Mutating a helical minibinder against an ArsR-type protein

The target, an HTH arsR-type domain-containing protein: MTSESVAEPMRDQIIDSDLLDMSVLVLKTLSDPARLQILWALCHEDRTLSELAQQVGVTPSTVSQLLTRLRTAGVLQARKSGRHMIYSMRDERAREFIRQTLEFARYRMEQQAEGEAS

The starting binder, 71 residues long: NKLKLILEKLEEFKFMVEDFKSYYNEQVEKLEEHHHDHDHDHEHEKIEAITVAGINEAKDDFIKSVIAILQ

The two are predicted to dock like this:
């Protein structure tokens, strides 16, 4: 009697198309160094367009375009305070996502350095 | 649908205009805090030029987006 390998259960590993599209959009939001710098700055303190442009070292036009994409993606929000537009991370989930992304990158860098040193 | 997508792009454009109005106000406030000489007009012109250029870029992006949606 031949023993056949047990077929692994068919798991539903196909992501729903709407969730997949949103997931890709979220990841594309982080695929730019200036965007990551903006998001990291906002993890610490709310800021205006002018403050972000100065801190990141890019033009106000470039920052405004990035902020619009980040707000549309649901990562940032903006509010008016008097005559000023002030940006913040949308919520603590957005902050945690950015923090975890950088922590994962740091972990990978440390892992590579340890493997190379051995 | 196409109308919903166009309306979303319009909201993005309006938001970018508010961005540059805020930028303009902040920069003029800084200029008034630190300058009391006749060079205000020169520096004010620079702030205005950056603001107008930013709004024009936002307008061009909006128009390009609408054309793409309608194709």
């Amino acid at each position: 009697m031949t023993s056949e390998s047990v077929a692994e259960p068919m798991r539903d590993q196909i992501i729903d198309s709407d969730l997949l599209d949103m997931s890709v959009l979220v990841l594309k939001t982080l695929s730019d160094p200036a965007r990551l710098q903006i998001l990291w700055a906002l993890c610490h303190e709310d800021r205006t367009l002018s403050e972000l442009a100065q801190q990141v070292g890019v033009t106000p036009s470039t920052v405004s375009q990035l902020l619009t994409r980040l707000r549309t993606a649901g990562v940032l929000q903006a509010r008016k305070s008097g005559r000023h537009m002030i940006y913040s991370m949308r919520d603590e989930r957005a902050r945690e996502f950015i923090r975890q992304t950088l922590e994962f990158a740091r972990y990978r860098m440390e892992q590579q350095a340890e493997g190379e040193a051995s | 649908n196409k109308l919903k997508l166009i309306l979303e792009k319009l909201e993005e454009f309006k938001f970018m205009v508010e961005d540059f109005k805020s930028y303009y106000n902040e920069q003029v406030e800084k200029l008034e805090e630190h300058h009391h000489d006749h060079d205000h007009d020169h520096e004010h012109e620079k702030i205005e030029a950056i603001t107008v250029a930013g709004i024009n870029e936002a307008k061009d992006d909006f128009i390009k987006s609408v054309i793409a949606i309608l194709q």

The site combines a helical surface of the target, including Leu49, Ser50 and the stretch from Pro60 to Thr72, with loop residue Arg83 and a strand carrying His84, Met85 and Tyr87. The binder lays its first helix across this surface, while its second helix reaches the target's Pro60, Ser61 and Gln65. All structures and binding changes here are computed predictions, not experimental observations.

1. The first mutant combines Asn25→Gln and Glu29→Gly. The binder's Asn25 hydrogen-bonds to target Arg83, including its backbone, and its Glu29 to target His84. With these mutations, the binder is predicted to bind less strongly, so the starting design remains the running best. Gln25 rests against Arg83 without the hydrogen bonds, and Gly29 makes no lasting contact. Either loss could be responsible.

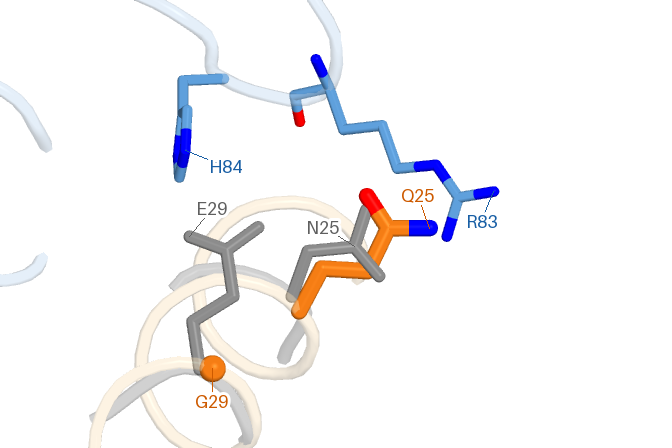
Asn25→Gln and Glu29→Gly, with old side chains in gray, new in orange, and target Arg83 and His84 in blue. Dashes in these pictures mark polar contacts in a single prediction; the discussion ignores those that don't recur across predictions.

2. Lys30→Gln changes a residue that only grazes target Ser50 and Gln54. Taken on its own, it appears binding-neutral in the model and is not kept. The glutamine still brushes Gln54, and a salt bridge appears between binder Glu29 and target Arg83 without evident benefit. Position 30 is probably too peripheral to matter much.

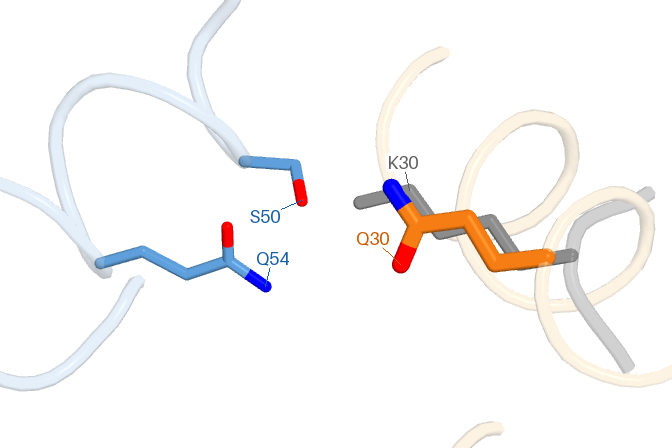
Lys30→Gln beside target Ser50 and Gln54.

3. Phe15→Gln replaces a ring lying against target Arg71, Ala78, Met85 and Tyr87. The predicted effect is lower affinity, and Phe15 stays. The glutamine touches and hydrogen-bonds to Arg71 but leaves the rest of the patch. A polar amide, which is costly to strip of water, may be a poor exchange for nonpolar surface here.

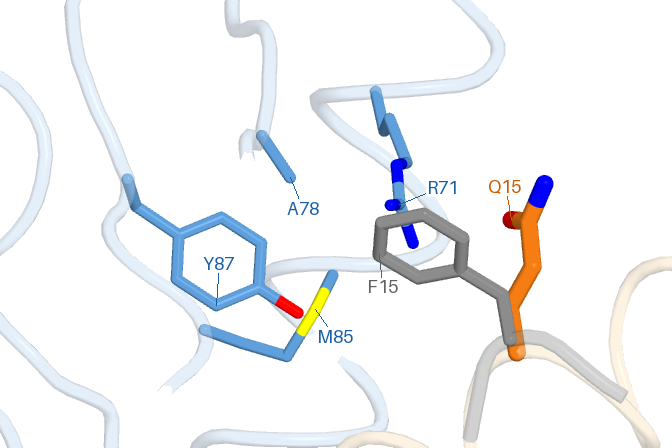
Phe15→Gln with target Arg71, Ala78, Met85 and Tyr87.

4. Lys30→Asp reverses the charge of the side chain skimming target Ser50 and Gln54. So mutated, the binder is expected to bind about as strongly, and the running best is unchanged. The aspartate finds no stable partner on the target, again suggesting that this position contributes little.

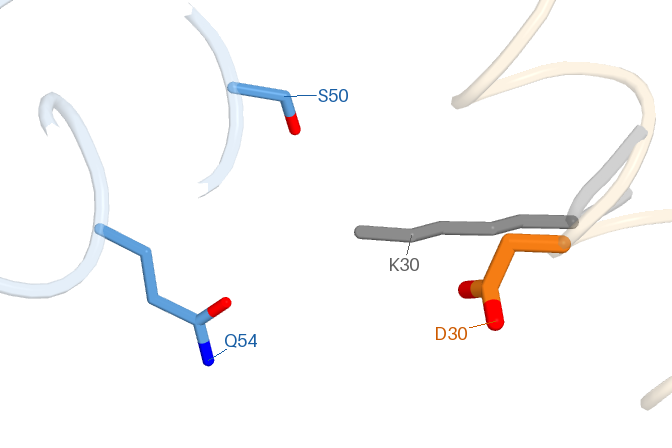
Lys30→Asp beside target Ser50 and Gln54.

5. Glu26→Met removes a carboxylate that hydrogen-bonds to target Thr48 and lies against His84, though close to the like charge of target Glu51. By itself, the mutation is predicted to disfavor binding, and it is dropped. Methionine touches the target's Thr48, Ser50 and His84 but loses the hydrogen bond, which seems worth more than relief from the repulsion.

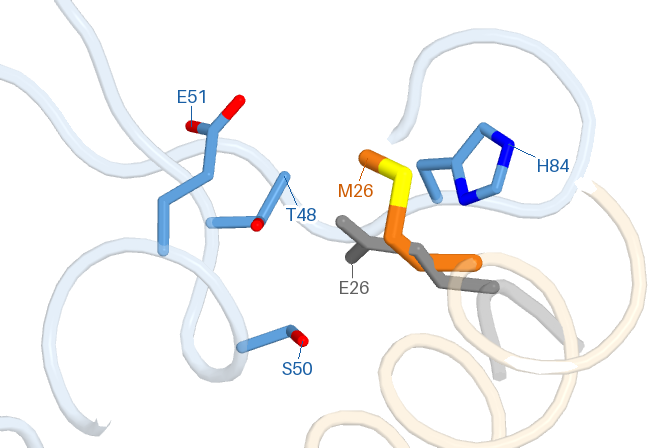
Glu26→Met among target Thr48, Ser50, Glu51 and His84.

6. Asn25→Tyr comes with Gly54→Thr. The asparagine is hydrogen-bonded to target Arg83, while the glycine, on the second helix, scarcely reaches target Ser61. Together they lower the computed affinity, and neither is kept. Tyr25 leans on Arg83 without hydrogen bonding, Thr54 meets Ser61, and binder Phe20 loses target Pro60. Lost bonds to Arg83 are a plausible cause, as with Gln25, but the added bulk at 54 could also contribute.

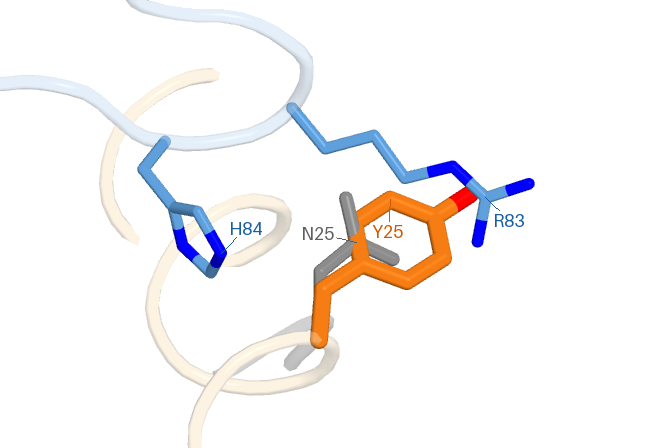
Asn25→Tyr with target Arg83 and His84.

7. Met16→Arg is paired with Glu48→Leu. The methionine lies against target Ser64 and Gln65; the glutamate, on the binder's second helix, has no persistent target contact. With both mutations, the binder is predicted to bind more strongly, and this becomes the running best. Arg16 extends along the target's Gln65 and Thr68, while Leu48 stays out of contact. A long, polar-tipped side chain suits that polar surface, making arginine the likelier contributor, although this mutant does not separate the two.

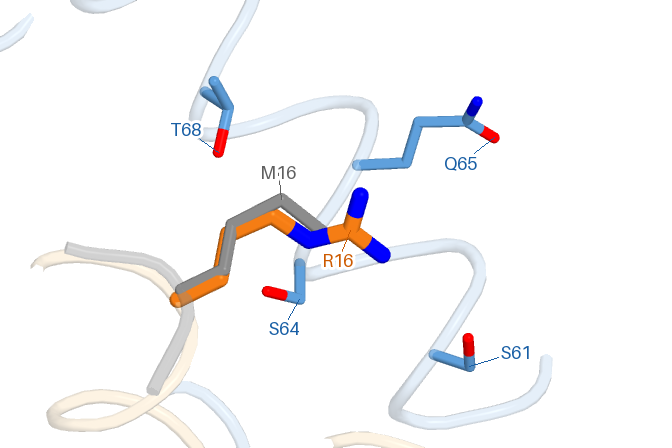
Met16→Arg with target Ser61, Ser64, Gln65 and Thr68.

8. Phe15→Tyr and Arg16→Asp alter neighboring residues. In the running best, the phenylalanine contacts target Arg71, and the arginine target Gln65 and Thr68. In the model, the pair strongly disfavors binding and is discarded. Tyr15 touches the target's Arg71 and Ala78; Asp16 hydrogen-bonds to Thr68 but no longer reaches Gln65. A short acid at 16 may fit poorly, and the hydroxyl at 15 may add unwelcome polarity, but their shares are unknown.

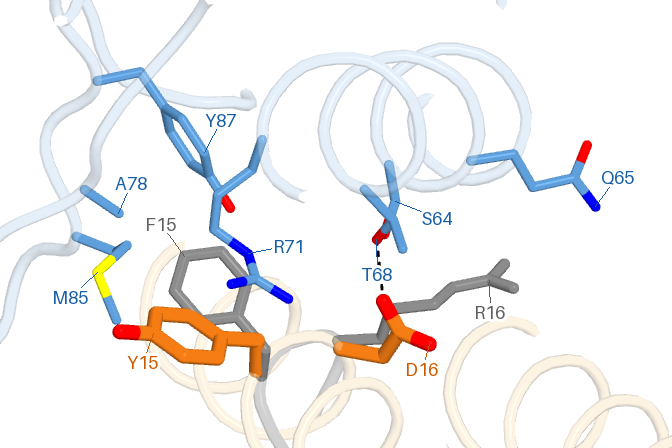
Phe15→Tyr and Arg16→Asp with target Ser64, Gln65, Thr68, Arg71, Ala78, Met85 and Tyr87.

9. Arg16→Lys keeps the positive charge on the side chain spanning target Gln65 and Thr68. It lowers the predicted affinity, so arginine stays. Lysine holds Thr68 but not Gln65, and binder Asp19 loses its hydrogen bond to target Ser64, though binder Asp61 gains one to Gln65. Charge alone seems insufficient; arginine's reach and flat guanidinium group probably matter.

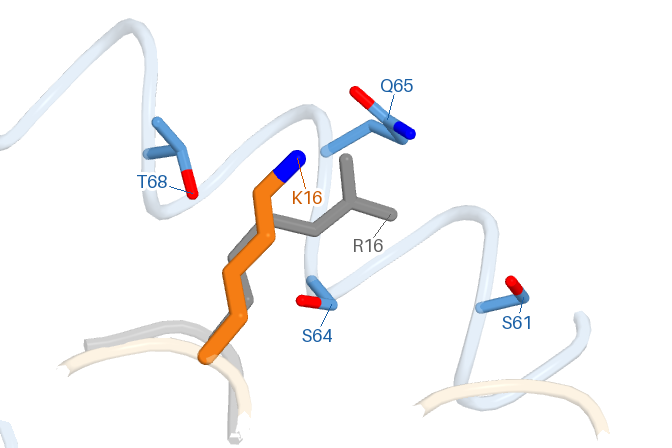
Arg16→Lys with target Ser61, Ser64, Gln65 and Thr68.

10. Phe15→Glu puts an acid where the ring meets target Arg71. With this change, the binder is expected to bind less strongly, and the running best stands. The glutamate does form a salt bridge with Arg71. As with glutamine, a polar partnership apparently fails to repay the loss of a hydrophobic side chain.

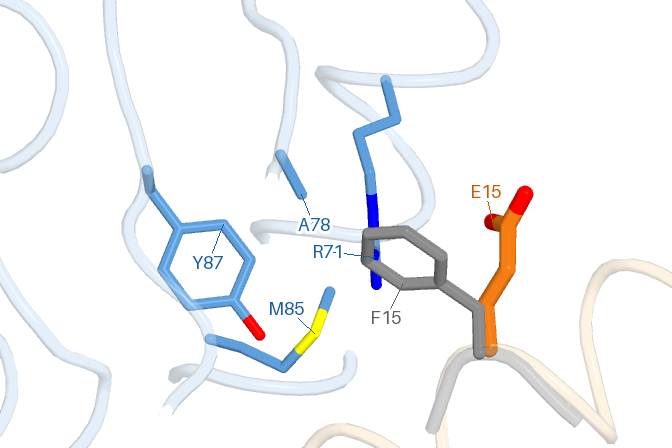
Phe15→Glu with target Arg71, Ala78, Met85 and Tyr87.

11. Phe15→Met exchanges the same ring, against target Arg71, for a flexible nonpolar chain. Taken alone, it appears to favor binding in the model and joins the running best. Methionine contacts both Thr68 and Arg71 of the target, and binder Arg16 now hydrogen-bonds to target Ser61 and Ser64, although some contact with target Met85 and Tyr87 is lost elsewhere. Methionine probably keeps the position hydrophobic while fitting the target helix more easily than a rigid ring.

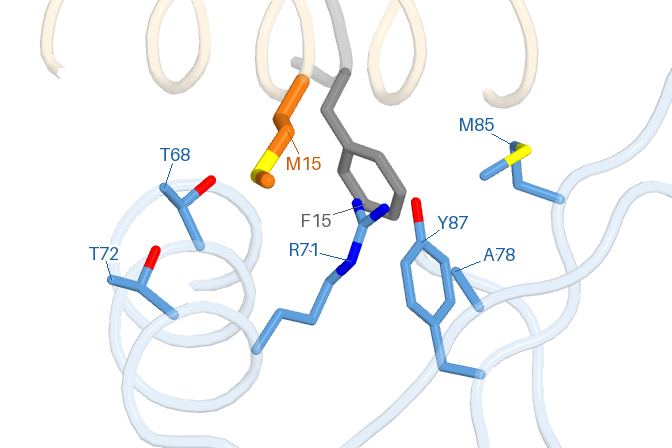
Phe15→Met with target Thr68, Arg71, Thr72, Ala78, Met85 and Tyr87.

12. Glu29→Thr shortens a side chain that touches and hydrogen-bonds to target His84. Computed affinity falls, and Glu29 is retained. Threonine loses His84 and only brushes target Arg83, presumably because it is too short to span the gap.

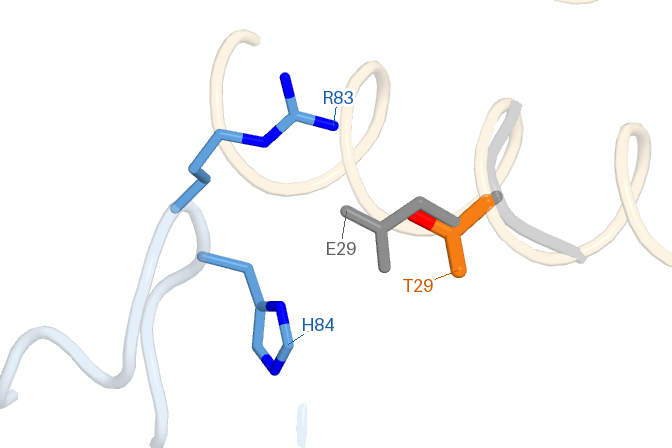
Glu29→Thr beside target Arg83 and His84.

13. Phe20→Met replaces a ring resting on target Pro60, Ser61 and Ser64. The mutated binder is predicted to bind more strongly and becomes the running best. Methionine keeps only Pro60. Binder Asp19 settles back against target Tyr87, while binder Arg16 gives up its bonds to Ser61 and Ser64. These contacts do not readily explain the gain.

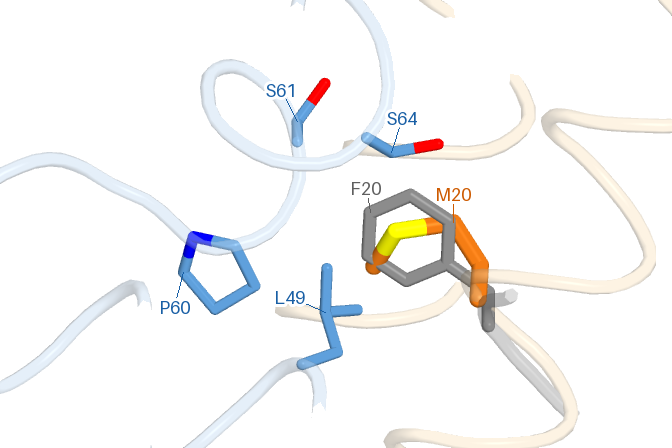
Phe20→Met with target Leu49, Pro60, Ser61 and Ser64.

14. Asp19→Ala comes with Asn25→Arg. The aspartate touches the target's Leu49, hydrogen-bonds to its Ser64 and Tyr87, and forms a salt bridge with its Arg71; the asparagine bonds to target Arg83. Together the mutations are predicted to disfavor binding, and neither is carried forward. Ala19 hardly reaches the target. Arg25 keeps the backbone hydrogen bond but brings positive charge close to Arg83. Both the lost polar network and the repulsion could contribute.

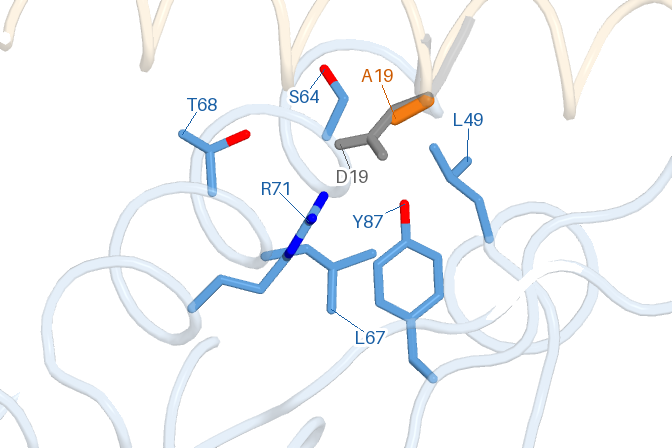
Asp19→Ala with target Leu49, Ser64, Leu67, Thr68, Arg71 and Tyr87.

15. Ser22→Asn enlarges a residue that nestles against target His84 and Met85 and hydrogen-bonds to the Met85 backbone. The result is lower predicted affinity, so serine stays. Asparagine makes only glancing contact with target Lys80, Arg83 and Met85, and binder Asn25 loses its bond to the Arg83 backbone. This close approach to the strand probably needs a small side chain.

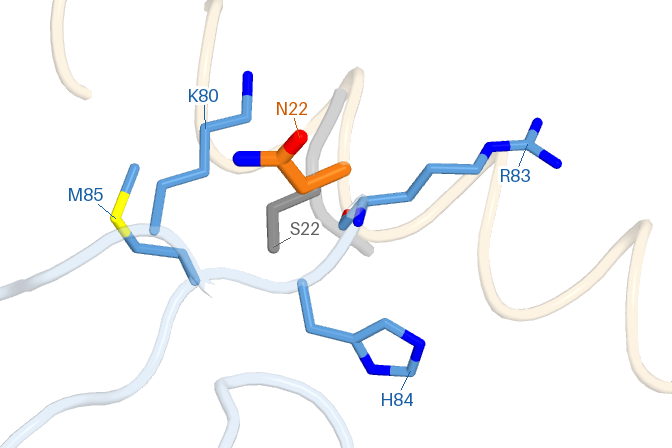
Ser22→Asn with target Lys80, Arg83, His84 and Met85.

16. Glu12→Tyr is combined with Asp19→Ile. The glutamate lies against target Thr68, and the aspartate links target Ser64, Arg71 and Tyr87. With these mutations, the binder is expected to bind far less strongly, and both are dropped. Tyr12 touches the target's Thr68 and Arg69, and Ile19 sits among its Leu49, Ser64, Leu67, Thr68 and Tyr87 without the polar bonds. Covering polar groups while leaving them unpaired is a likely cost, though the tyrosine may share the blame.

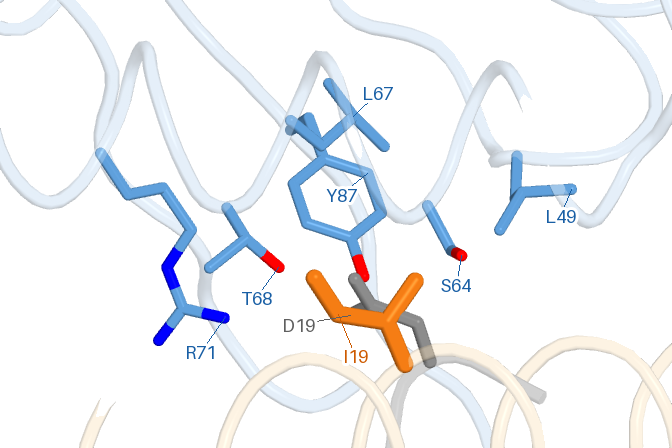
Asp19→Ile with target Leu49, Ser64, Leu67, Thr68, Arg71 and Tyr87.

The best design overall is mutant 13, carrying Phe15→Met, Met16→Arg, Phe20→Met and Glu48→Leu. It is predicted to bind far better than the starting design, and its interface is modelled with confidence.

Its sequence: NKLKLILEKLEEFKMRVEDMKSYYNEQVEKLEEHHHDHDHDHEHEKILAITVAGINEAKDDFIKSVIAILQ

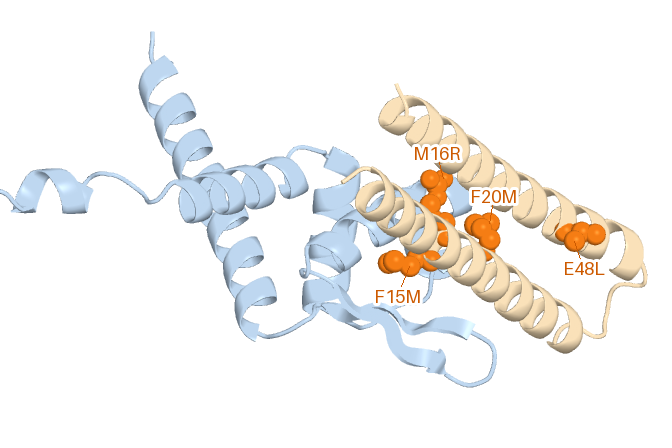
The final complex, with the target in pale blue, the binder in pale orange, and side chains that differ from the start as orange spheres.

The predictions favor a binder whose first helix carries most of the interface. Against the target's helical surface, they prefer methionine to phenylalanine at binder position 15, beside target Thr68 and Arg71, and at 20, over target Pro60. At 16 they favor arginine, even over lysine, along target Gln65 and Thr68. Toward the strand and loop, they favor closely matched polar residues on the binder: a small Ser22 for the backbone of target Met85, and Glu26 for target Thr48. Glutamate also beats threonine at 29, although its contact with target His84 does not persist in the final model. The binder's Asp19, linking target Ser64, Arg71 and Tyr87, and its Asn25, bonded to target Arg83, look worth keeping, though each is only ever changed alongside another residue.

By the same predictions, the things to avoid are polar side chains at 15, extra bulk at 22, and trading hydrogen bonds for nonpolar contact at 26 and probably 19. Binder position 30 appears indifferent to charge, and Leu48 has no demonstrated role of its own.